# A minibinder against a RidA family protein

The starting design is an 89-residue helical minibinder that lies against a RidA family protein from Chloroflexota. No experiment backs the structures or binding outcomes described here; all are predictions.

Target sequence: MKYEKYSTNTTWEELAGFSRAVKVNNTVYTSGTTVTEIDLKNGITSVKAQSLRCLEIIESALKSFNATKEDIIYTRIYIDDDNDWEQAAMSHKSFFGNLCPANTLVKAGIIGDGLKVEIEAIAVIGD

Starting binder: NLAIRRLRELAAFARKNSAPPSEEAIVRAITAFTLPGDEGGQALRALLENPGDEEAFQRVRELTAKLSPEEKEAFANMLDNLVKELEAQ

Here is the predicted structure of the unmutated complex.
């Protein structure tokens, strides 16, 4: 069975043995995505900014499989501080508008200093 | 240092018509110039690998001109941070 893999060639992907995203048949699974240290240094620090950046990184990974945000059917959002739930939800709404994928929003520790949000997604390519 | 000079020139160019950035503008500007599948990311990388590459410089400049005022300031700030990293080497 063939699996298509997408990598952004980060050291972490190689050290931990994972891909940024994987496609099997018409379904794409992304890895959990956070902003980078460079993103933090450039001012992408708030929950809103980190949420939007994570979703843009995910969207870019989907482009390698000719998928778009319209193909995203499920997102899971991990937040480090449960007081941030409303801002994370509003950022998700801002990104998706009326597309309304299924969503899980949950508190979990995020690995890394300054990281407030981690997001993963599942996309299904239609037609 | 030619790389630093060119990055400062691009930042100054961006700031000629810029405005204080929103968080969304910061995210859009960073994304436009940091993803390898995008023209902006490719052009900026090419310029950093060869600061004398006039084609890469003009391409980054052209893409900068298309940014919104808020994105221009965010991009200029990103370039300033990159200059700081290069100076620390």
């Amino acid at each position: 069975m063939k699996y298509e893999k997408y990598s952004t060639n980060t050291t972490w992907e190689e050290l931990a043995g994972f891909s940024r995203a994987v496609k099997v048949n018409n379904t794409v699974y992304t890895s959990g995505t956070t902003v980078t240290e460079i993103d933090l240094k450039n001012g992408i620090t708030s929950v809103k900014a980190q949420s939007l950046r994570c979703l843009e990184i995910i969207e870019s990974a989907l482009k390698s499989f000719n998928a778009t945000k319209e193909d995203i059917i499920y997102t899971r959002i991990y937040i480090d501080d449960d007081n941030d739930w409303e801002q994370a939800a509003m950022s998700h709404k801002s990104f998706f508008g009326n597309l309304c994928p299924a969503n899980t929003l949950v508190k979990a520790g995020i690995i890394g200093d300054g990281l407030k949000v981690e997001i993963e997604a599942i996309a299904v390519i239609g037609d | 240092n030619l790389a630093i000079r060119r990055l400062r020139e691009l930042a100054a160019f961006a700031r000629k018509n810029s405005a204080p950035p929103s968080e969304e503008a910061i995210v859009r500007a960073i994304t436009a110039f940091t993803l390898p599948g995008d023209e902006g990311g490719q052009a900026l990388r090419a310029l950093l690998e060869n600061p004398g590459d006039e084609e890469a410089f003009q391409r980054v400049r052209e893409l900068t001109a298309k940014l919104s005022p808020e994105e221009k300031e965010a991009f200029a700030n990103m370039l300033d941070n990159l200059v700081k990293e290069l100076e620390a080497q």

The binder's helix 2 supplies most of the interface. Its Ile26, Val27 and Ile30 gather around target Ile44, while Thr31 and Thr34 hydrogen-bond to target Arg53. The following loop reaches target Ser60, and helix 5 meets target Lys41 and Asn42. Each variant edits the binder and is compared with the incumbent, the best design so far.

## Helix 2 and the adjoining loop

The first variant combines Val27→Met, Leu35→Ile and Glu85→Asp. Val27 packs against target Ile44, Ala49, Leu52 and Arg53, Leu35 touches target Ser60, and Glu85 pairs with target Lys41. Predicted affinity is lower, and no reliable pose emerges. Methionine may crowd the space that valine fills, but any of the edits could be responsible.

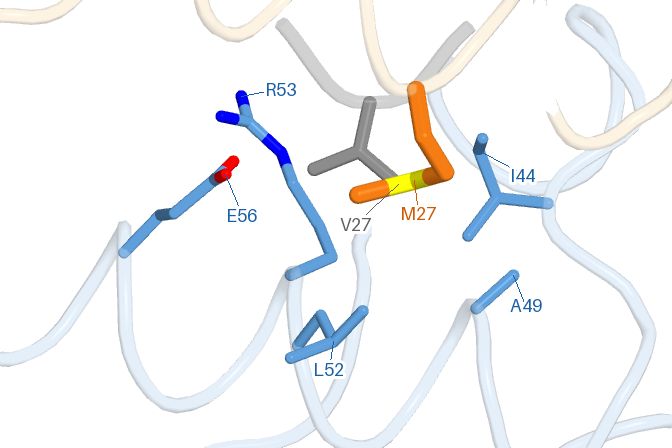
Val27→Met near target Ile44, Ala49, Leu52 and Arg53, with the old side chain gray, the new one orange and target residues blue. In every panel, a dashed line is a polar contact in that particular model; the text follows the consensus of the predictions, so the two can differ.

Thr31→Ser removes a methyl group from a residue that hydrogen-bonds to target Arg53 and Glu56 and packs against the latter. The variant ranks far better and becomes the incumbent. Serine keeps the same hydrogen bonds, so the contacts do not explain so large a gain. Perhaps the smaller side chain lets the helix settle more comfortably.

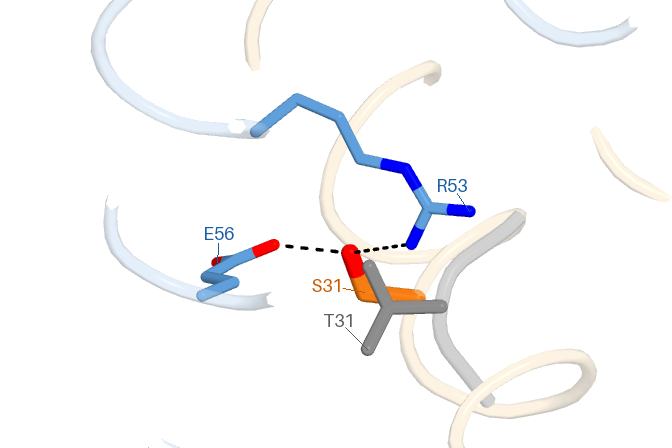
Thr31→Ser beside target Arg53 and Glu56.

Asp38→Glu lengthens a loop residue that forms a salt bridge with target Lys63. Computed binding goes down sharply, and the binder's placement becomes uncertain. Since the charge is unchanged, the extra reach may fit poorly in the loop as it stands.

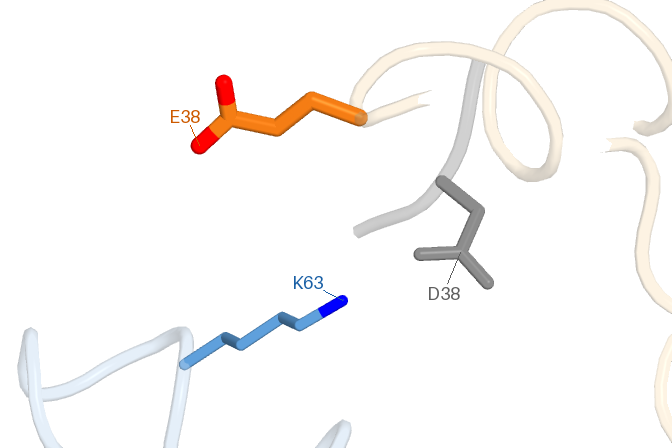
Asp38→Glu, overlaid on the incumbent's pose, beside target Lys63.

Glu23→Arg replaces the hydrogen-bond partner of target Ser46. This is predicted to weaken binding greatly, leaving no dependable pose. Arginine cannot accept a hydrogen bond as a carboxylate does, and target Lys48 nearby probably repels it.

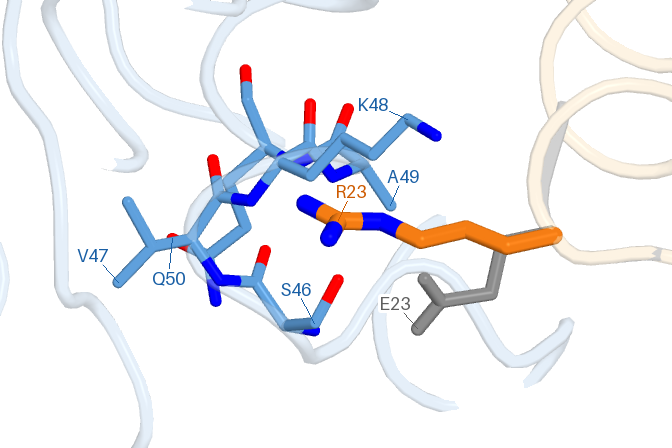
Glu23→Arg, overlaid on the incumbent's pose, near target Ser46 and Lys48.

Ser31→Lys, Thr34→Trp and Gly37→Leu come together. Ser31 bonds to target Arg53 and Glu56, Thr34 also bonds to that arginine, and Gly37 grazes target Ser60. The variant ranks far worse and cannot be placed with confidence. Every edit adds bulk, and the hydroxyls that held Arg53 are gone, though these effects cannot be separated.

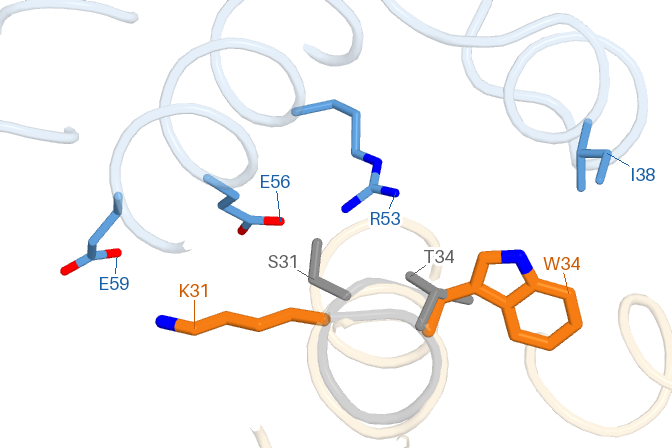
Ser31→Lys and Thr34→Trp near target Ile38, Arg53 and Glu56.

Next are Ile26→Met, Val27→Lys and Leu35→Asn. In the incumbent, Ile26 skims target Asn42, Gly43 and Ile44, Val27 fills its patch between target Ile44 and Leu52, and Leu35 rests on target Glu56, Ile57 and Ser60. Predicted affinity is much lower, with no settled pose. A lysine in a largely hydrophobic site beside target Arg53 is a plausible cause, but it is not tested alone.

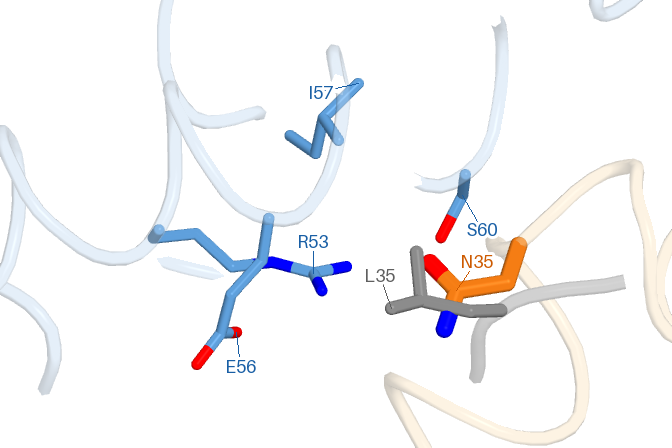
Leu35→Asn near target Arg53, Glu56, Ile57 and Ser60.

## The loop and helix 5

Gly37→Asn adds a side chain where the loop only brushes target Ser60. Computed binding goes up, and the edit is carried forward. The asparagine hydrogen-bonds to target Tyr6, Ser64 and the backbone of Ser60, and packs against Tyr6 and Lys63. An amide can both donate and accept hydrogen bonds, which likely suits this previously unused polar site.

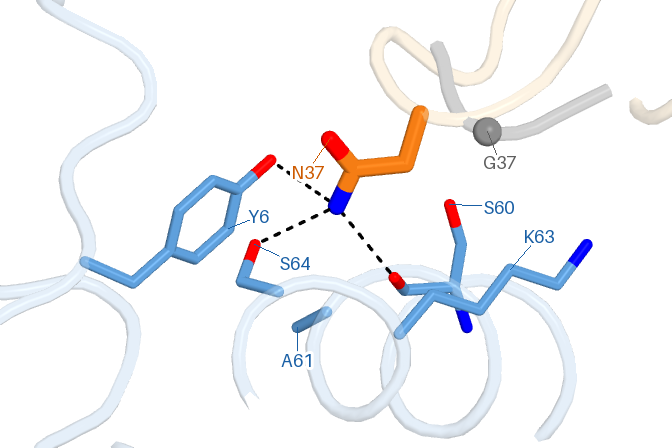
Gly37→Asn among target Tyr6, Ser60, Lys63 and Ser64.

Leu35→Glu, Asp38→Glu and Met78→Phe are made together. Leu35 lies on target Ile57 and Ser60, Asp38 pairs with target Lys63, and Met78 packs against target Asn42. The variant ranks better, and all three edits join the incumbent.

Glu35 keeps leucine's packing and adds a salt bridge to target Arg53. Glu38 retains the bridge to Lys63 and gains a hydrogen bond to Ser60, while Phe78 lightly touches target Ile38 and Asn42. The binder's Ile26 and Val27 also pick up packing on target Ile44 and Glu56, respectively. No single edit can take the credit. Asp38→Glu fared badly alone, so its effect seems to depend on its neighbors, which now include Glu35 and Asn37.

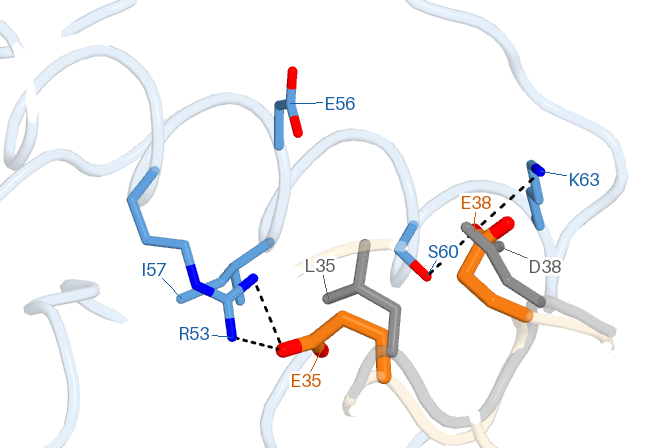
Leu35→Glu and Asp38→Glu near target Arg53, Ile57, Ser60 and Lys63.

Val83→Ile enlarges a helix 5 residue that has no lasting contact with the target. Predicted affinity is about the same, so the incumbent stays. Isoleucine makes no steady contact either, which probably explains the indifference.

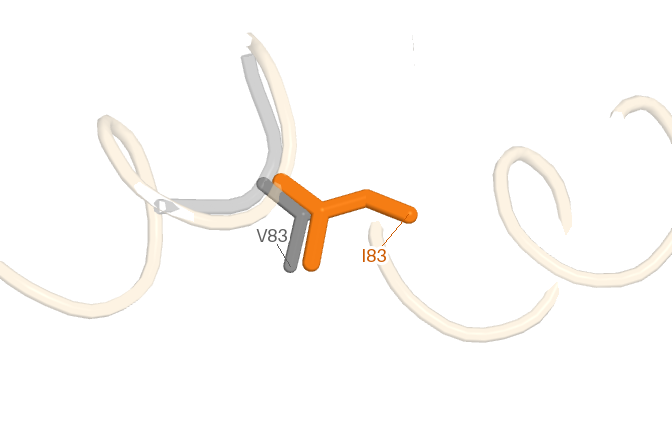
Val83→Ile, with no target residue close enough to be drawn.

Asn81→Tyr alters a helix 5 residue that hydrogen-bonds to target Asn42. The edit is predicted to strengthen binding and is kept. Tyrosine gives up the hydrogen bond and packs against target Lys41 and Asn42. Its broad ring may gain more by covering these side chains than an exposed hydrogen bond was worth.

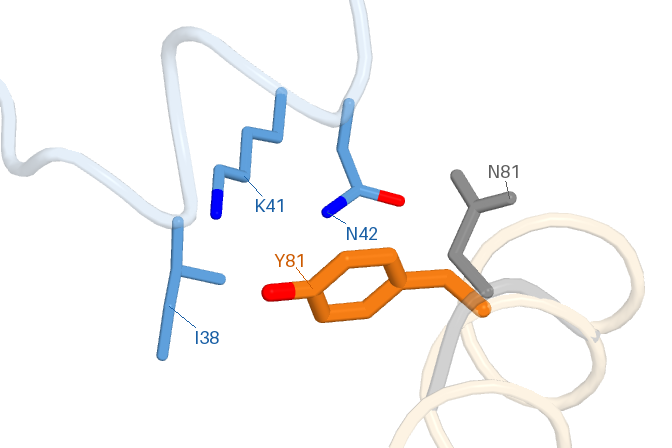
Asn81→Tyr near target Ile38, Lys41 and Asn42.

## Polar contacts from target Ser46 to Ser60

Glu23→Lys again replaces the partner of target Ser46. Computed binding goes down steeply, and no convincing pose is found. Lysine and arginine thus behave alike here, suggesting that the site needs an acceptor, rejects positive charge, or both.

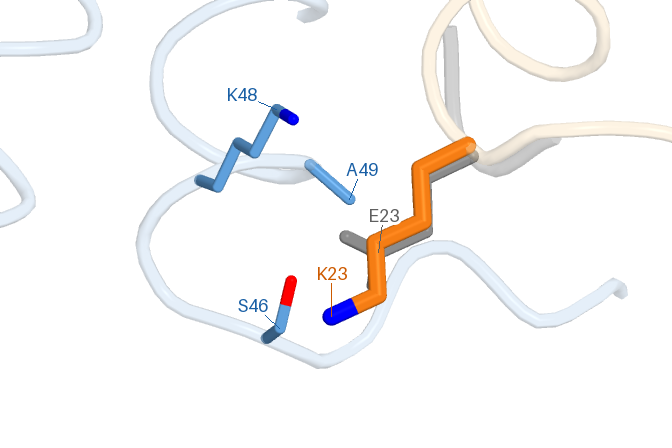
Glu23→Lys, overlaid on the incumbent's pose, near target Ser46, Lys48 and Ala49.

Ser31→Asp puts a charge in place of the hydroxyl that links target Arg53 and Glu56. The variant ranks far worse. Aspartate forms a salt bridge with Arg53 but sits close to the equally negative Glu56. In the loop, Glu35 loses its packing on target Ile57, and Asn37 its bond to target Tyr6. A neutral hydroxyl can serve both opposite charges, whereas a carboxylate probably attracts one at the price of repelling the other.

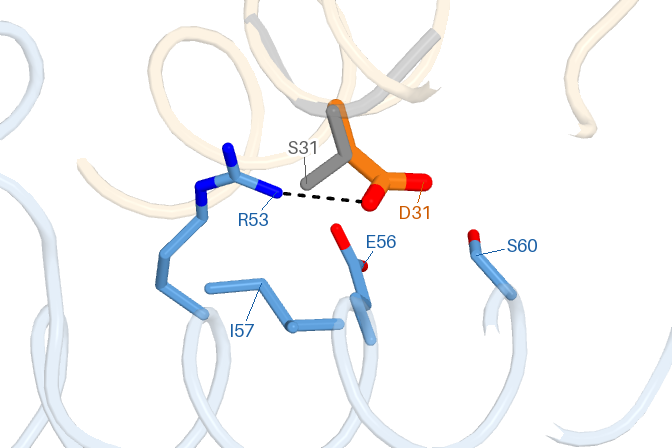
Ser31→Asp near target Arg53, Glu56, Ile57 and Ser60.

Glu35→Ile changes the residue that pairs with target Arg53 and lies across target Ile57 and Ser60. Predicted affinity is far lower. Of those contacts, isoleucine keeps only Ser60. The binder's Asn37 gains a bond to Ser60, but its Glu24 leaves target Lys48 and its Val27 leaves target Glu56. Losing the charge likely matters, and branching near the backbone may also shift the binder.

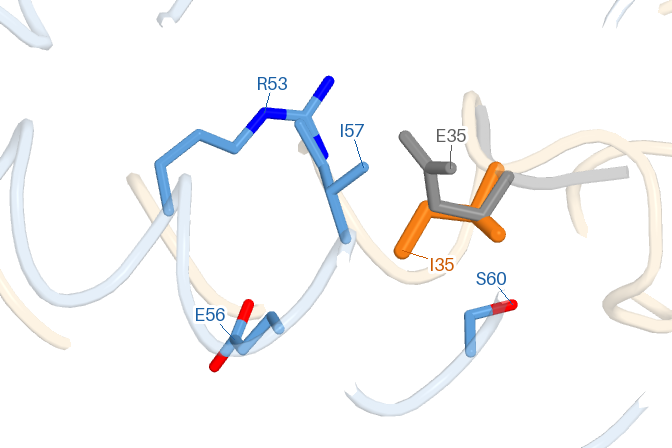
Glu35→Ile near target Arg53, Ile57 and Ser60.

Another variant carries Thr34→Glu, Pro36→Val and Tyr81→Lys. Thr34 bonds to target Arg53, Pro36 grazes target Tyr6 and Thr8, and Tyr81 covers target Lys41 and Asn42. The set is predicted to weaken binding greatly. Glu34 pairs with Arg53 but approaches the negative target Asp39. Val36 packs on Tyr6, Lys81 bonds to the backbone of Lys41, and Glu35 slips off target Ile57. Charge repulsion, a looser loop and the missing ring could each contribute.

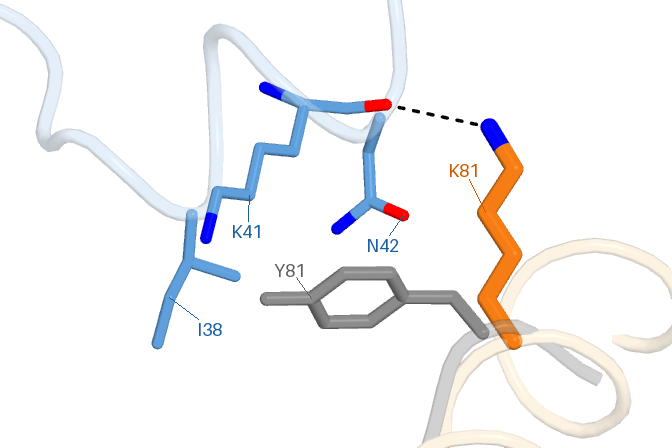
Tyr81→Lys near target Ile38, Lys41 and Asn42.

Glu24→Gln neutralizes a residue that packs against target Lys48 and forms a salt bridge with it. Computed binding is essentially unchanged, and the edit is not adopted. Glutamine holds no steady contact, so the bridge appears dispensable, as solvent-exposed ion pairs often are.

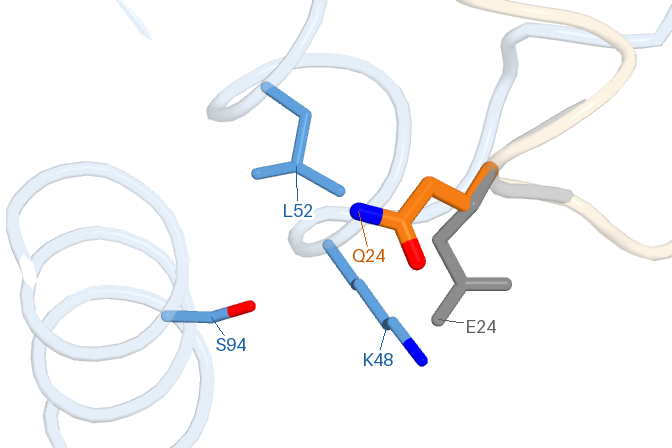
Glu24→Gln near target Lys48 and Leu52.

## The loop and the patch around target Ile44

Asn37→Asp, Glu38→Pro and Phe78→Lys form one variant. Asn37 bonds to target Tyr6, Ser60 and Ser64, Glu38 holds target Ser60 and Lys63, and Phe78 now packs against target Ile38 and Asn42. The result ranks far worse, without a trustworthy pose. Aspartate lacks the amide's donor group, proline cannot form the salt bridge, and lysine brings charge to a packing site. Their shares of the loss are unknown.

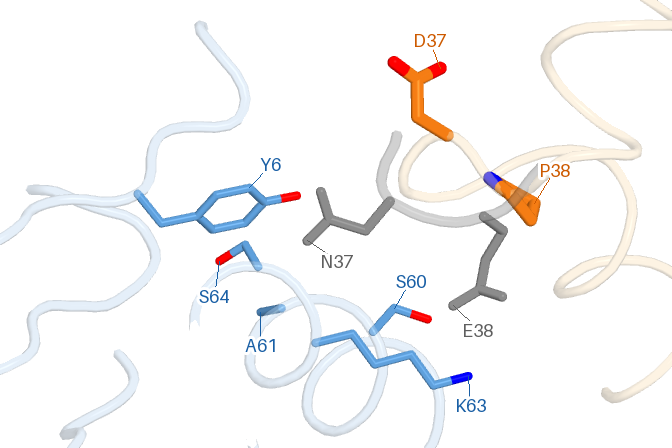
Asn37→Asp and Glu38→Pro near target Tyr6, Ser60, Lys63 and Ser64.

Ile30→Glu replaces a side chain packed against target Asn42 and Ile44. Predicted affinity is much lower, and the pose is left unresolved. Burying a carboxylate against Ile44, with target Asp39 nearby, is probably costly.

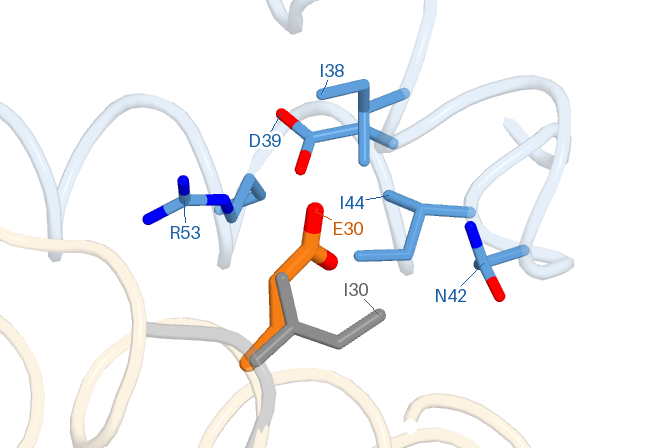
Ile30→Glu, overlaid on the incumbent's pose, near target Asp39, Asn42 and Ile44.

Glu35→Asn shortens and neutralizes the residue that pairs with target Arg53 and rests on target Ile57 and Ser60. Computed binding goes down. Asparagine hydrogen-bonds to Arg53 and the backbone of target Glu56 and still touches Ser60, but no longer packs on Ile57. The binder's Val27 also loses contact with Glu56. The loss is smaller than with isoleucine, suggesting that a hydrogen bond partly replaces the salt bridge.

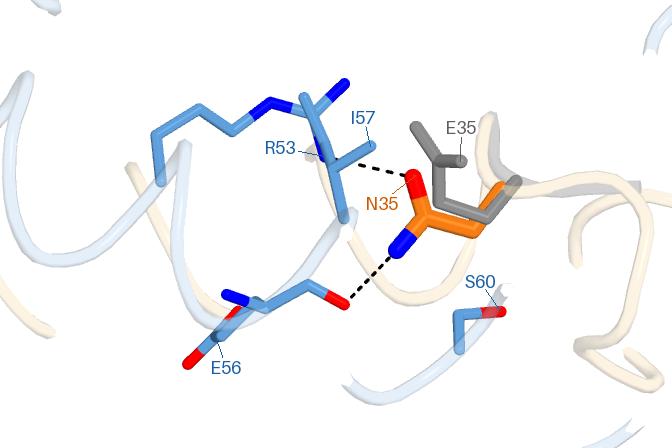
Glu35→Asn near target Arg53, Glu56, Ile57 and Ser60.

Glu23→Leu, Ile30→Phe and Glu38→Asp are combined. Glu23 bonds to target Ser46, Ile30 packs against target Asn42 and Ile44, and Glu38 engages target Ser60 and Lys63. The variant ranks far worse and has no reliable placement. Leucine cannot make the hydrogen bond, phenylalanine may be too large, and aspartate has less reach, but none is isolated here.

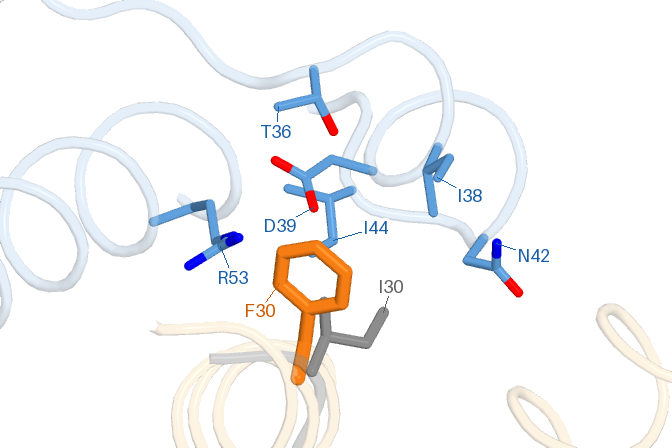
Ile30→Phe, overlaid on the incumbent's pose, near target Ile38, Asn42, Ile44 and Arg53.

## The interface as a whole

The best design is the incumbent established by Asn81→Tyr, which also carries Thr31→Ser, Leu35→Glu, Gly37→Asn, Asp38→Glu and Met78→Phe. Its predicted affinity is far higher than the starting design's, and its interface is modelled with confidence.

Final binder: NLAIRRLRELAAFARKNSAPPSEEAIVRAISAFTEPNEEGGQALRALLENPGDEEAFQRVRELTAKLSPEEKEAFANFLDYLVKELEAQ

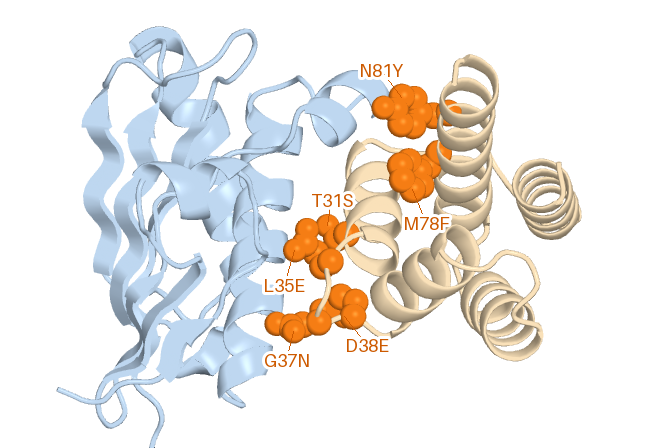
The final complex, with the target pale blue, the binder pale orange and the side chains that differ from the start as orange spheres.

The predictions favor compact hydrophobic side chains at binder positions 26, 27 and 30, around target Ile44, although only position 30 was edited alone. Beside them, they favor small hydroxyls facing target Arg53: serine at 31, which also serves target Glu56, and the retained threonine at 34. Glutamate is preferred at 23 for target Ser46, and at 35, where it both pairs with Arg53 and packs on target Ile57.

Farther along the loop, the models favor asparagine at 37 for target Tyr6, Ser60 and Ser64. An acid at 38 meets target Lys63, with the best length apparently depending on the surrounding loop. On helix 5, tyrosine at 81 covers target Lys41 and Asn42, while the evidence for phenylalanine at 78 comes only from combined edits. Positions 24 and 83 tolerate the conservative changes tried.

The predictions argue against positive charge at 23, an acid at 30 or 31, and giving up the glutamate at 35. They also discourage adding a salt bridge to target Arg53 when it brings the new acid close to target Glu56 or, less certainly, Asp39.